# Reshaping a nanobody against adenosylcobinamide kinase

The starting design is a nanobody that sits against strands and loops of a Bacillales enzyme, adenosylcobinamide kinase/adenosylcobinamide-phosphate guanylyltransferase, with its CDR3 loop reaching a helix. All structures and outcomes here are computed predictions, and real binding may differ.

Target: MHIFFGGAHNGKREYVKRLLGEKEAEWIEAGGLEKLPHPRRGTVVLAGMESYLSKNHSVEEEAVSDVMRFVDAADRDSLVLIITDIGRGIVPVDAHERWLRDTCGRLNQRLFKKAGRITRIWYGLAEEIR

Starting nanobody: ELQLVESGGGLVQAGGSLTVSCAASGFVNSISAFGWSRQAPGKERELVAAILRSGRIRYADTVKGRFTISRDNAKNTLYLQMNSLKPEDTAMYYCAALVMYRELDAFHDDEYWGQGTQVTVSG

Predicted structure:
Amino acid sequence: MHIFFGGAHNGKREYVKRLLGEKEAEWIEAGGLEKLPHPRRGTVVLAGMESYLSKNHSVEEEAVSDVMRFVDAADRDSLVLIITDIGRGIVPVDAHERWLRDTCGRLNQRLFKKAGRITRIWYGLAEEIR
Amino acid sequence: ELQLVESGGGLVQAGGSLTVSCAASGFVNSISAFGWSRQAPGKERELVAAILRSGRIRYADTVKGRFTISRDNAKNTLYLQMNSLKPEDTAMYYCAALVMYRELDAFHDDEYWGQGTQVTVSG
Repeated sequence: MHIFFGGAHNGKREYVKRLLGEKEAEWIEAGGLEKLPHPRRGTVVLAGMESYLSKNHSVEEEAVSDVMRFVDAADRDSLVLIITDIGRGIVPVDAHERWLRDTCGRLNQRLFKKAGRITRIWYGLAEEIR
Repeated sequence: ELQLVESGGGLVQAGGSLTVSCAASGFVNSISAFGWSRQAPGKERELVAAILRSGRIRYADTVKGRFTISRDNAKNTLYLQMNSLKPEDTAMYYCAALVMYRELDAFHDDEYWGQGTQVTVSG
């Protein structure tokens, strides 16, 4: 599993698209979905998990289990995750935003632990961390 | 805490050159990436150039071949040399730095910004 992470608007999706080129991949933009699909075999790219969780969950354990079921069903060697780092800055006043920040933080701990490779993207610059 | 202070902005005629600099102080050894962004009036902030700790560099297409980013590790200073300046390069230029840290098994970036230095290109 390969994770690409960084703040919003740092060009993560564009970087992954360029890296894959013409390679066949299932692109899943989770932010527009009410349910994660069963991943196809081969290369799968999952992005927008933060928006997906915000829309579809309010209980951390259910949110984490939902994403982990998808990850466990995917072809681990070809799975690509695009993760937006939202744990930065001032603690949000809104309770749902605080919940989302904390839930994404705990989910990311689980995902980063499982990742074979981790790449940080900043303004389109890639740095391999693992 | 990391602090960033830009200097060297000013008024320059089209076709001219200018160098802006950014002095970093505080947790300077923790900086994983440095960069320049700019914001023109009524526009969103955009990348100009970035440099990783490894020395890898990226330029925005609009400045590639005209601008050069560099860093002096001894002085903890980031530079942007701007050549062949155009009126559309007029903007507030901001220094940015990333400090990456780990919390358990997760990675996070803290992003730091300077106050900016104005570059105005006339003509």

Numbering is sequential along each chain, not by an antibody scheme, and residues belong to the binder unless marked as the target's. Ala33, Ala50, Ala96 and Leu98 surround target Trp122, while Phe107 rests on a hydrophobic patch of target Phe5, Phe112, Ile118 and Ile129.

## The CDR loops and the hydrophobic patch

The first trial changes Ile51 to Leu in CDR2, where isoleucine only grazes target Leu125. Predicted binding is unchanged, and the starting design remains the running best. Leucine makes the same marginal contact.

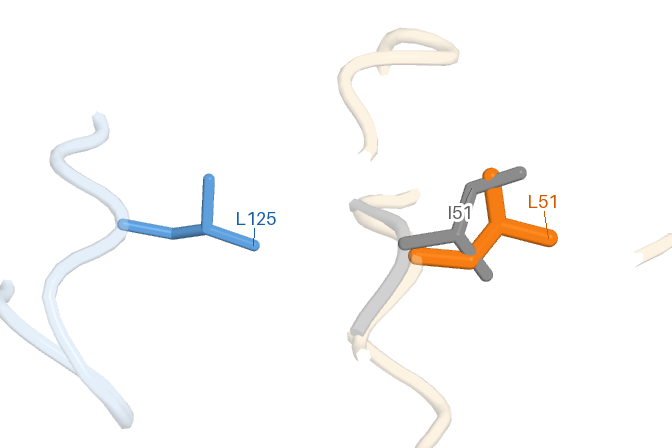
Ile51 to Leu beside target Leu125, with the old side chain gray, the new one orange and the target blue. In every panel, a dashed line is a polar contact in that particular model; only those that persist from model to model count as bonds in the text.

Next come Phe34 to Met, Phe107 to Tyr and Asp109 to Thr. Phe34 grazes target Trp122, Phe107 covers the patch, and Asp109 forms a salt bridge with target Arg120 and a backbone hydrogen bond to target Asp85. Predicted affinity increases, making this the running best.

Met34 and Tyr107 keep their predecessors' contacts. Thr109 trades the salt bridge for another hydrogen bond to target Asp85, while His108 loses its bond there. Tyr101 gains one to target Arg88, and Arg102 approaches the like-charged target Arg130. Removing a negative charge beside target Asp85 may help, but no replacement is isolated.

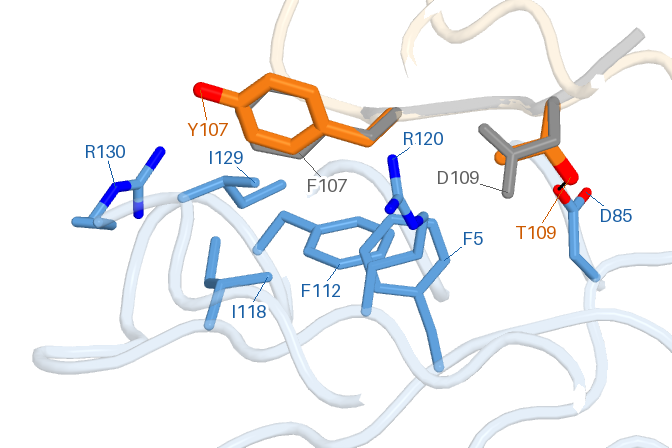
Phe107 to Tyr and Asp109 to Thr among target Phe5, Asp85, Phe112 and Arg120.

Ser30 to Gly alters a CDR1 residue with no lasting target contact. The replacement is predicted to be harmless but is not kept. Glycine also stays out of the interface.

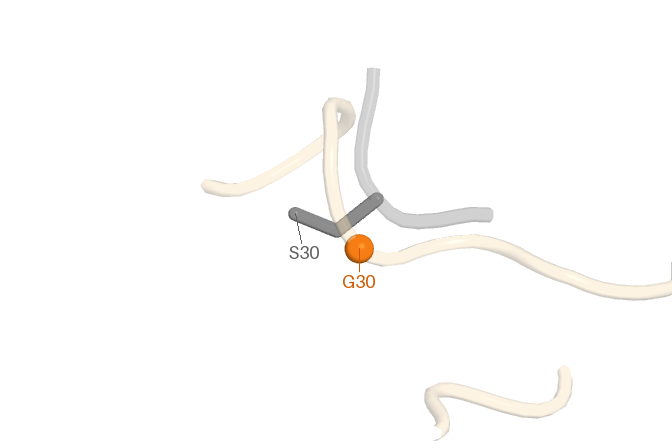
Ser30 to Gly, with no target residue close enough to draw.

Ala33 to Leu, Tyr107 to Asn and Asp110 to Leu are tried together. Ala33 touches target Trp122, Tyr107 covers the patch, and Asp110 brushes target Arg88. Predicted binding is greatly reduced. The nanobody shifts: Leu33 still meets target Trp122 and Leu110 reaches target Phe5, but Asn107 finds no steady partner. Losing the ring over the patch is a plausible contributor.

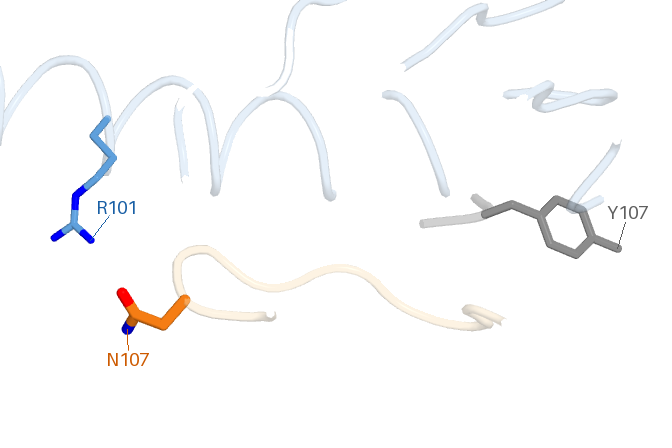
Tyr107 to Asn with target Arg101, the old binder overlaid on the new pose.

## Around target Trp122 and the following turn

Arg58 to Tyr replaces a CDR2 residue lying against target Gly124 and Leu125. It is predicted to be tolerated, without gain, so arginine stays. Tyrosine keeps the contact with target Leu125, suggesting that a ring can stand in for arginine's long stem.

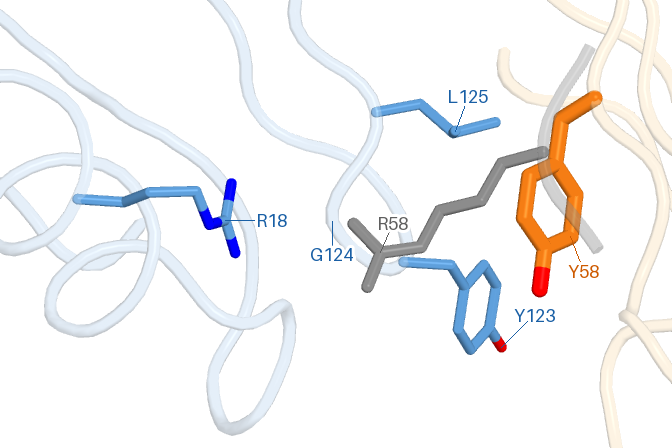
Arg58 to Tyr near target Tyr123, Gly124 and Leu125.

The next trial combines Ser32 to Arg, Gly35 to Arg and Tyr107 to Phe. Ser32 hydrogen-bonds to target Arg120, Gly35 grazes target Trp122, and Tyr107 occupies the patch. The set is expected to hurt badly, and no reliable pose emerges. Since phenylalanine fits in the starting design, suspicion falls on the arginines, which could crowd target Trp122 and repel target Arg120.

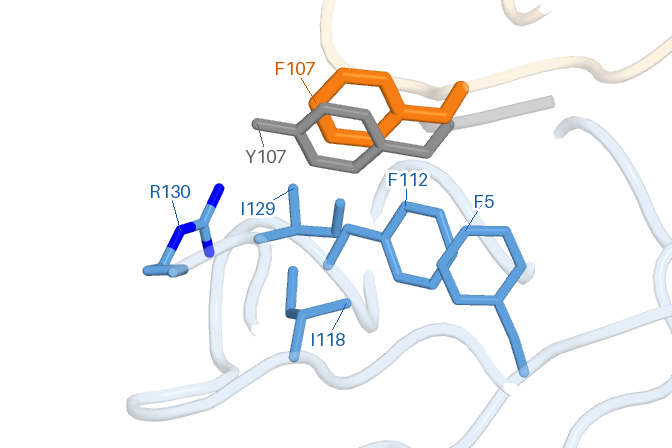
Tyr107 to Phe among target Phe5, Phe112, Ile118 and Ile129.

Ser32 to Trp, Gly35 to Phe and Arg58 to Lys revisit the bond to target Arg120, the light touch on target Trp122 and the packing against target Gly124 and Leu125. Predicted affinity decreases sharply. The complex cannot be placed with confidence. Lysine preserves the charge, so large rings at formerly small positions seem the likelier cause.

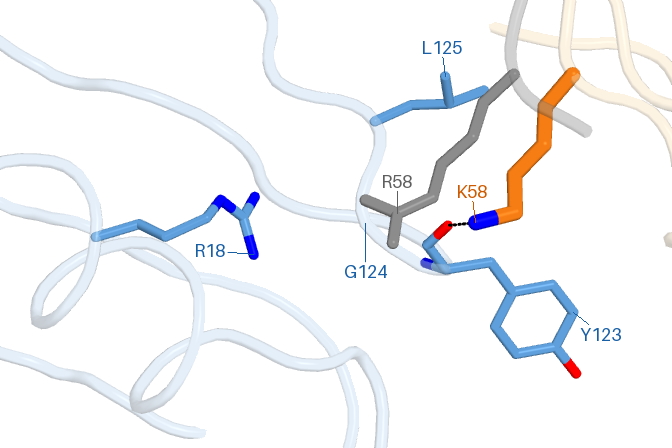
Arg58 to Lys near target Tyr123, Gly124 and Leu125.

Another trial changes Arg58 to Leu, Ala96 to Phe and Leu98 to Asp. Arg58 lies along target Gly124 and Leu125, the other two touch target Trp122, and Leu98 also meets target Arg120. This is predicted to be very damaging, with no dependable pose. Bulk and charge may both disturb the nonpolar seat for the tryptophan.

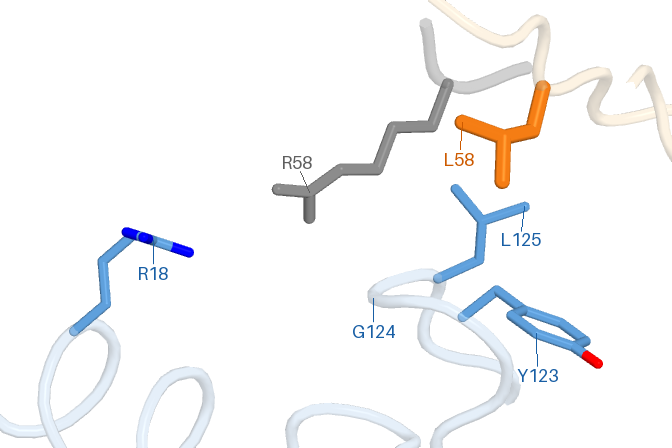
Arg58 to Leu beside target Tyr123, Gly124 and Leu125.

Ser32 to Gly, Gly35 to Pro and Asp105 to Gly affect contacts with target Arg120, Trp122 and Lys113, respectively. Predicted binding is much reduced. Gly32 cannot make serine's hydrogen bond, Pro35 meets target Tyr123, and Gly105 leaves target Lys113. Glu111 also loses its bond to target Trp122, so the cost may be spread across the interface.

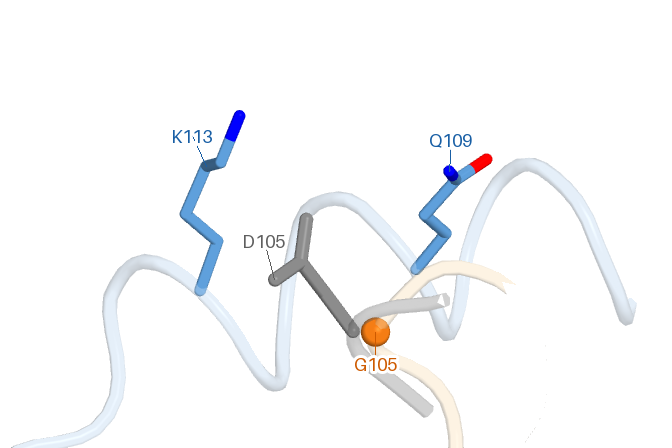
Asp105 to Gly near target Gln109 and Lys113.

Ala50 to Ile, Tyr101 to Trp and Glu111 to Met follow. Ala50 touches target Trp122, Tyr101 hydrogen-bonds to target Arg88, and Glu111 bonds to target Trp122 and Tyr123. The combination is predicted to be very harmful. Ile50 contacts target Tyr123 instead, while Trp101 and Met111 only skim the target. The lost hydrogen bonds and added bulk could both matter.

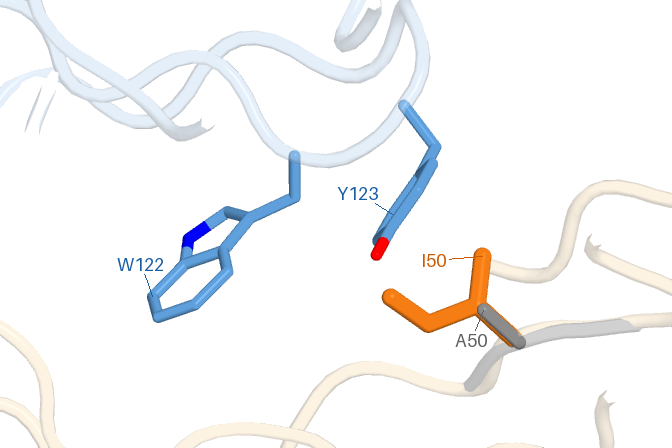
Ala50 to Ile with target Trp122 and Tyr123, the old binder overlaid on the new pose.

## CDR2 and the strands around target Arg120

Ile57 to Leu changes a residue in faint contact with target Leu125. Predicted affinity holds steady, and the running best stands. Leucine is just as peripheral.

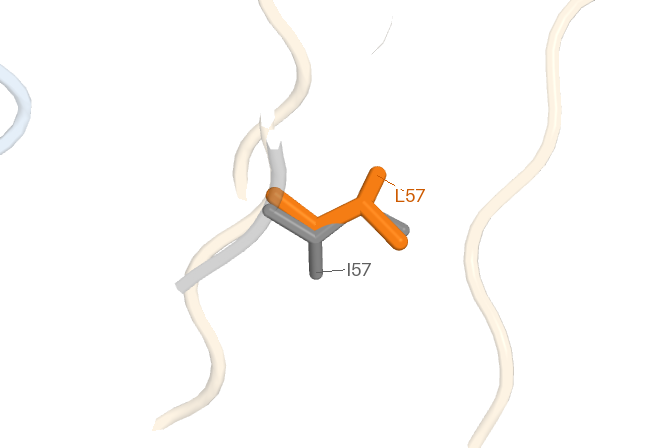
Ile57 to Leu, with no target residue near enough to show.

The following trial joins Ile51 to Leu, Leu52 to Asn and Met100 to Leu. Ile51 grazes target Leu125, Leu52 rests against it, and Met100 meets target Ile129. Predicted binding is improved, and all three are carried forward. Those contacts persist, and Asn52 hydrogen-bonds to the backbone of target Ala126 as Arg56 stops doing so. Leu51 alone made no difference earlier, which points toward Asn52, Leu100 or both.

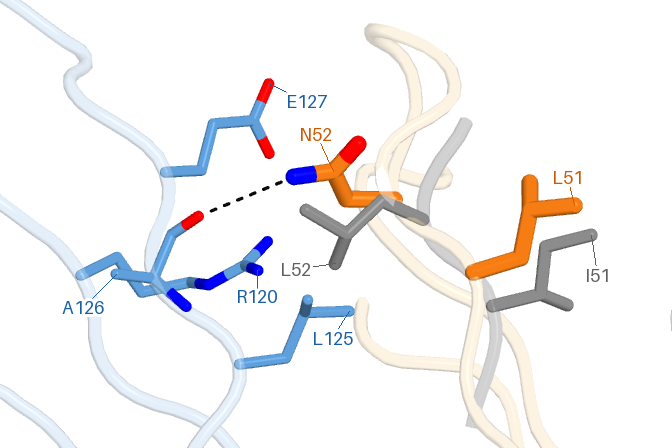
Leu52 to Asn and Ile51 to Leu near target Arg120, Leu125, Ala126 and Glu127.

Ser32 to Asp, Ser54 to Glu and Leu98 to Trp come next. Ser32 bonds to target Arg120, Ser54 brushes target Glu127, and Leu98 lies against target Arg120 and Trp122. Predicted affinity decreases steeply, leaving no trustworthy pose. Tryptophan may be too large here, and Glu54 could repel target Glu127.

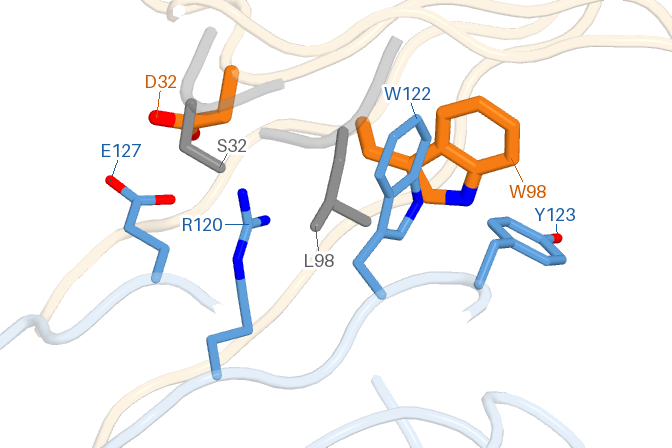
Leu98 to Trp and Ser32 to Asp with target Arg120, Trp122, Tyr123 and Glu127.

Leu51 to His and Arg53 to Gln, at residues grazing target Leu125 and Glu127, accompany Leu98 to Asp, against target Arg120 and Trp122. These are expected to hurt greatly. His51 and Gln53 remain marginal, while Asp98 forms a salt bridge with target Arg120 and still touches target Trp122. The bridge may not repay the cost of burying a charge where leucine sat, though the other replacements could contribute.

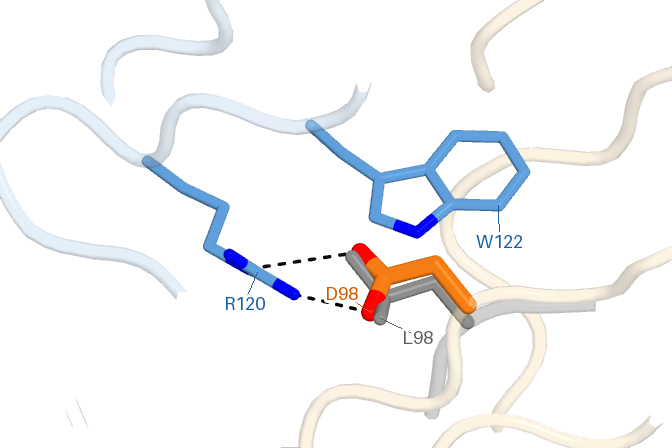
Leu98 to Asp beside target Arg120 and Trp122.

## CDR3 along the helix

Ala106 to Ile enlarges a residue resting on target Gln109 and Phe112. On its own, it is predicted to be harmful. Isoleucine additionally reaches target Gly105 and Asn108, so the contacts do not explain the loss; perhaps its branched side chain strains the loop.

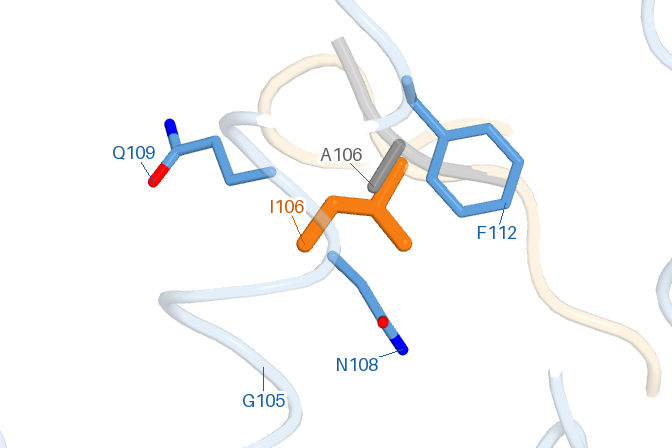
Ala106 to Ile against target Gly105, Asn108, Gln109 and Phe112.

Leu104 to Gly removes a side chain that leans on target Gln109. This is predicted to be advantageous and joins the running best. Gly104 hardly touches the target, but the Glu103 backbone now bonds to target Gln109, Asn52 bonds to target Arg120, and Ala50 meets target Trp122. Glycine's flexibility may let the loop settle more comfortably.

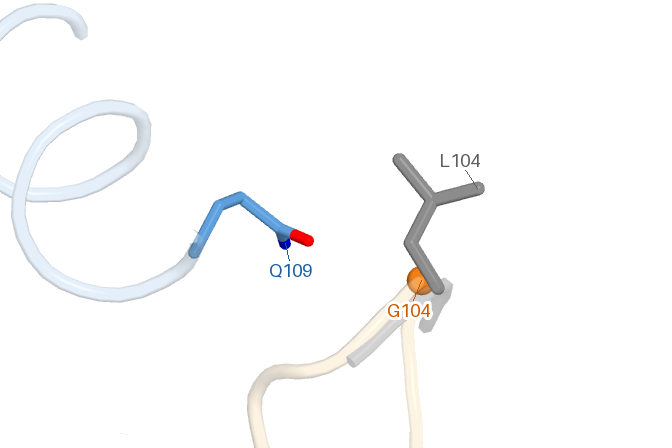
Leu104 to Gly beside target Gln109.

## Back at the strands and turn

Arg56 to Tyr, Arg58 to Met and Leu98 to Ile are combined. Arg56 skims target Leu125 and Ala126, Arg58 bonds to the backbone of target Tyr123, and Leu98 contacts target Arg120 and Trp122. Predicted binding is reduced. Tyr56 stays peripheral and Ile98 keeps leucine's partners, but Met58 lacks the backbone bond and Asn52 loses its bond to target Arg120. These losses may outweigh a new bond from Ser32 to target Glu127.

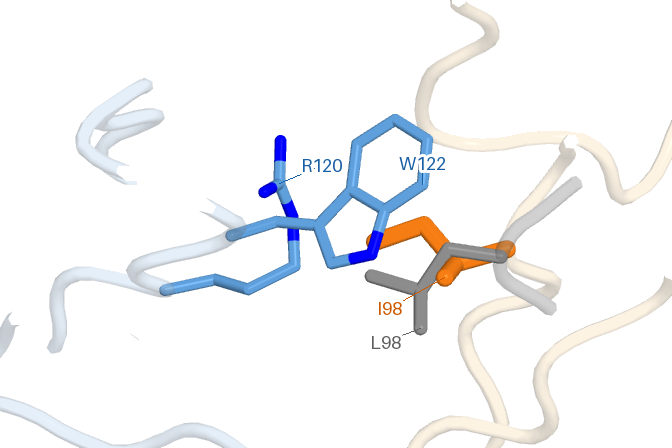
Leu98 to Ile beside target Arg120 and Trp122.

## The whole interface

The best design overall carries Met34, Leu51, Asn52, Leu100, Gly104, Tyr107 and Thr109. Its interface is confidently modelled, and predicted binding is greatly improved over the start.

Final nanobody: ELQLVESGGGLVQAGGSLTVSCAASGFVNSISAMGWSRQAPGKERELVAALNRSGRIRYADTVKGRFTISRDNAKNTLYLQMNSLKPEDTAMYYCAALVLYREGDAYHTDEYWGQGTQVTVSG

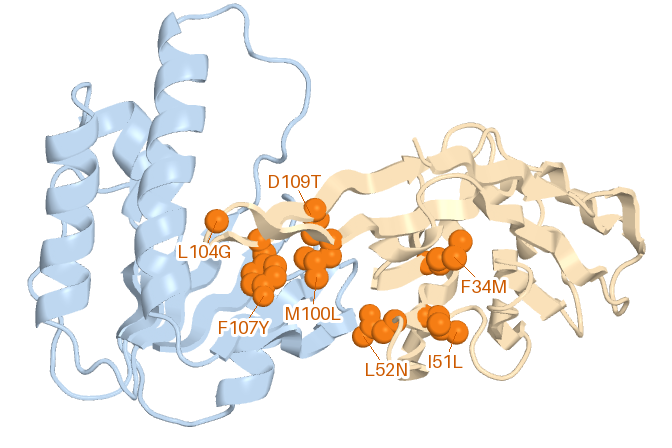
The final complex, with the target pale blue, the binder pale orange and side chains differing from the start as orange spheres.

The predictions favor a compact, nonpolar seat for target Trp122, built from Ala33, Ala50, Ala96 and Leu98, and an aromatic ring at position 107 over the hydrophobic patch, with Leu100 alongside. Around these they favor hydrogen-bonding partners: Asn52 and Arg58 for the target's backbone, Tyr101 for target Arg88, Thr109 for target Asp85 and Glu111 for target Trp122. Along the helix, single replacements support glycine at 104 and alanine at 106.

Designs predicted to fare poorly put bulk at 32, 35, 50 or 96, aspartate or tryptophan at 98, or a small polar residue at 107. Those warnings come from combined replacements, so they apply more firmly to the pattern than to any single position.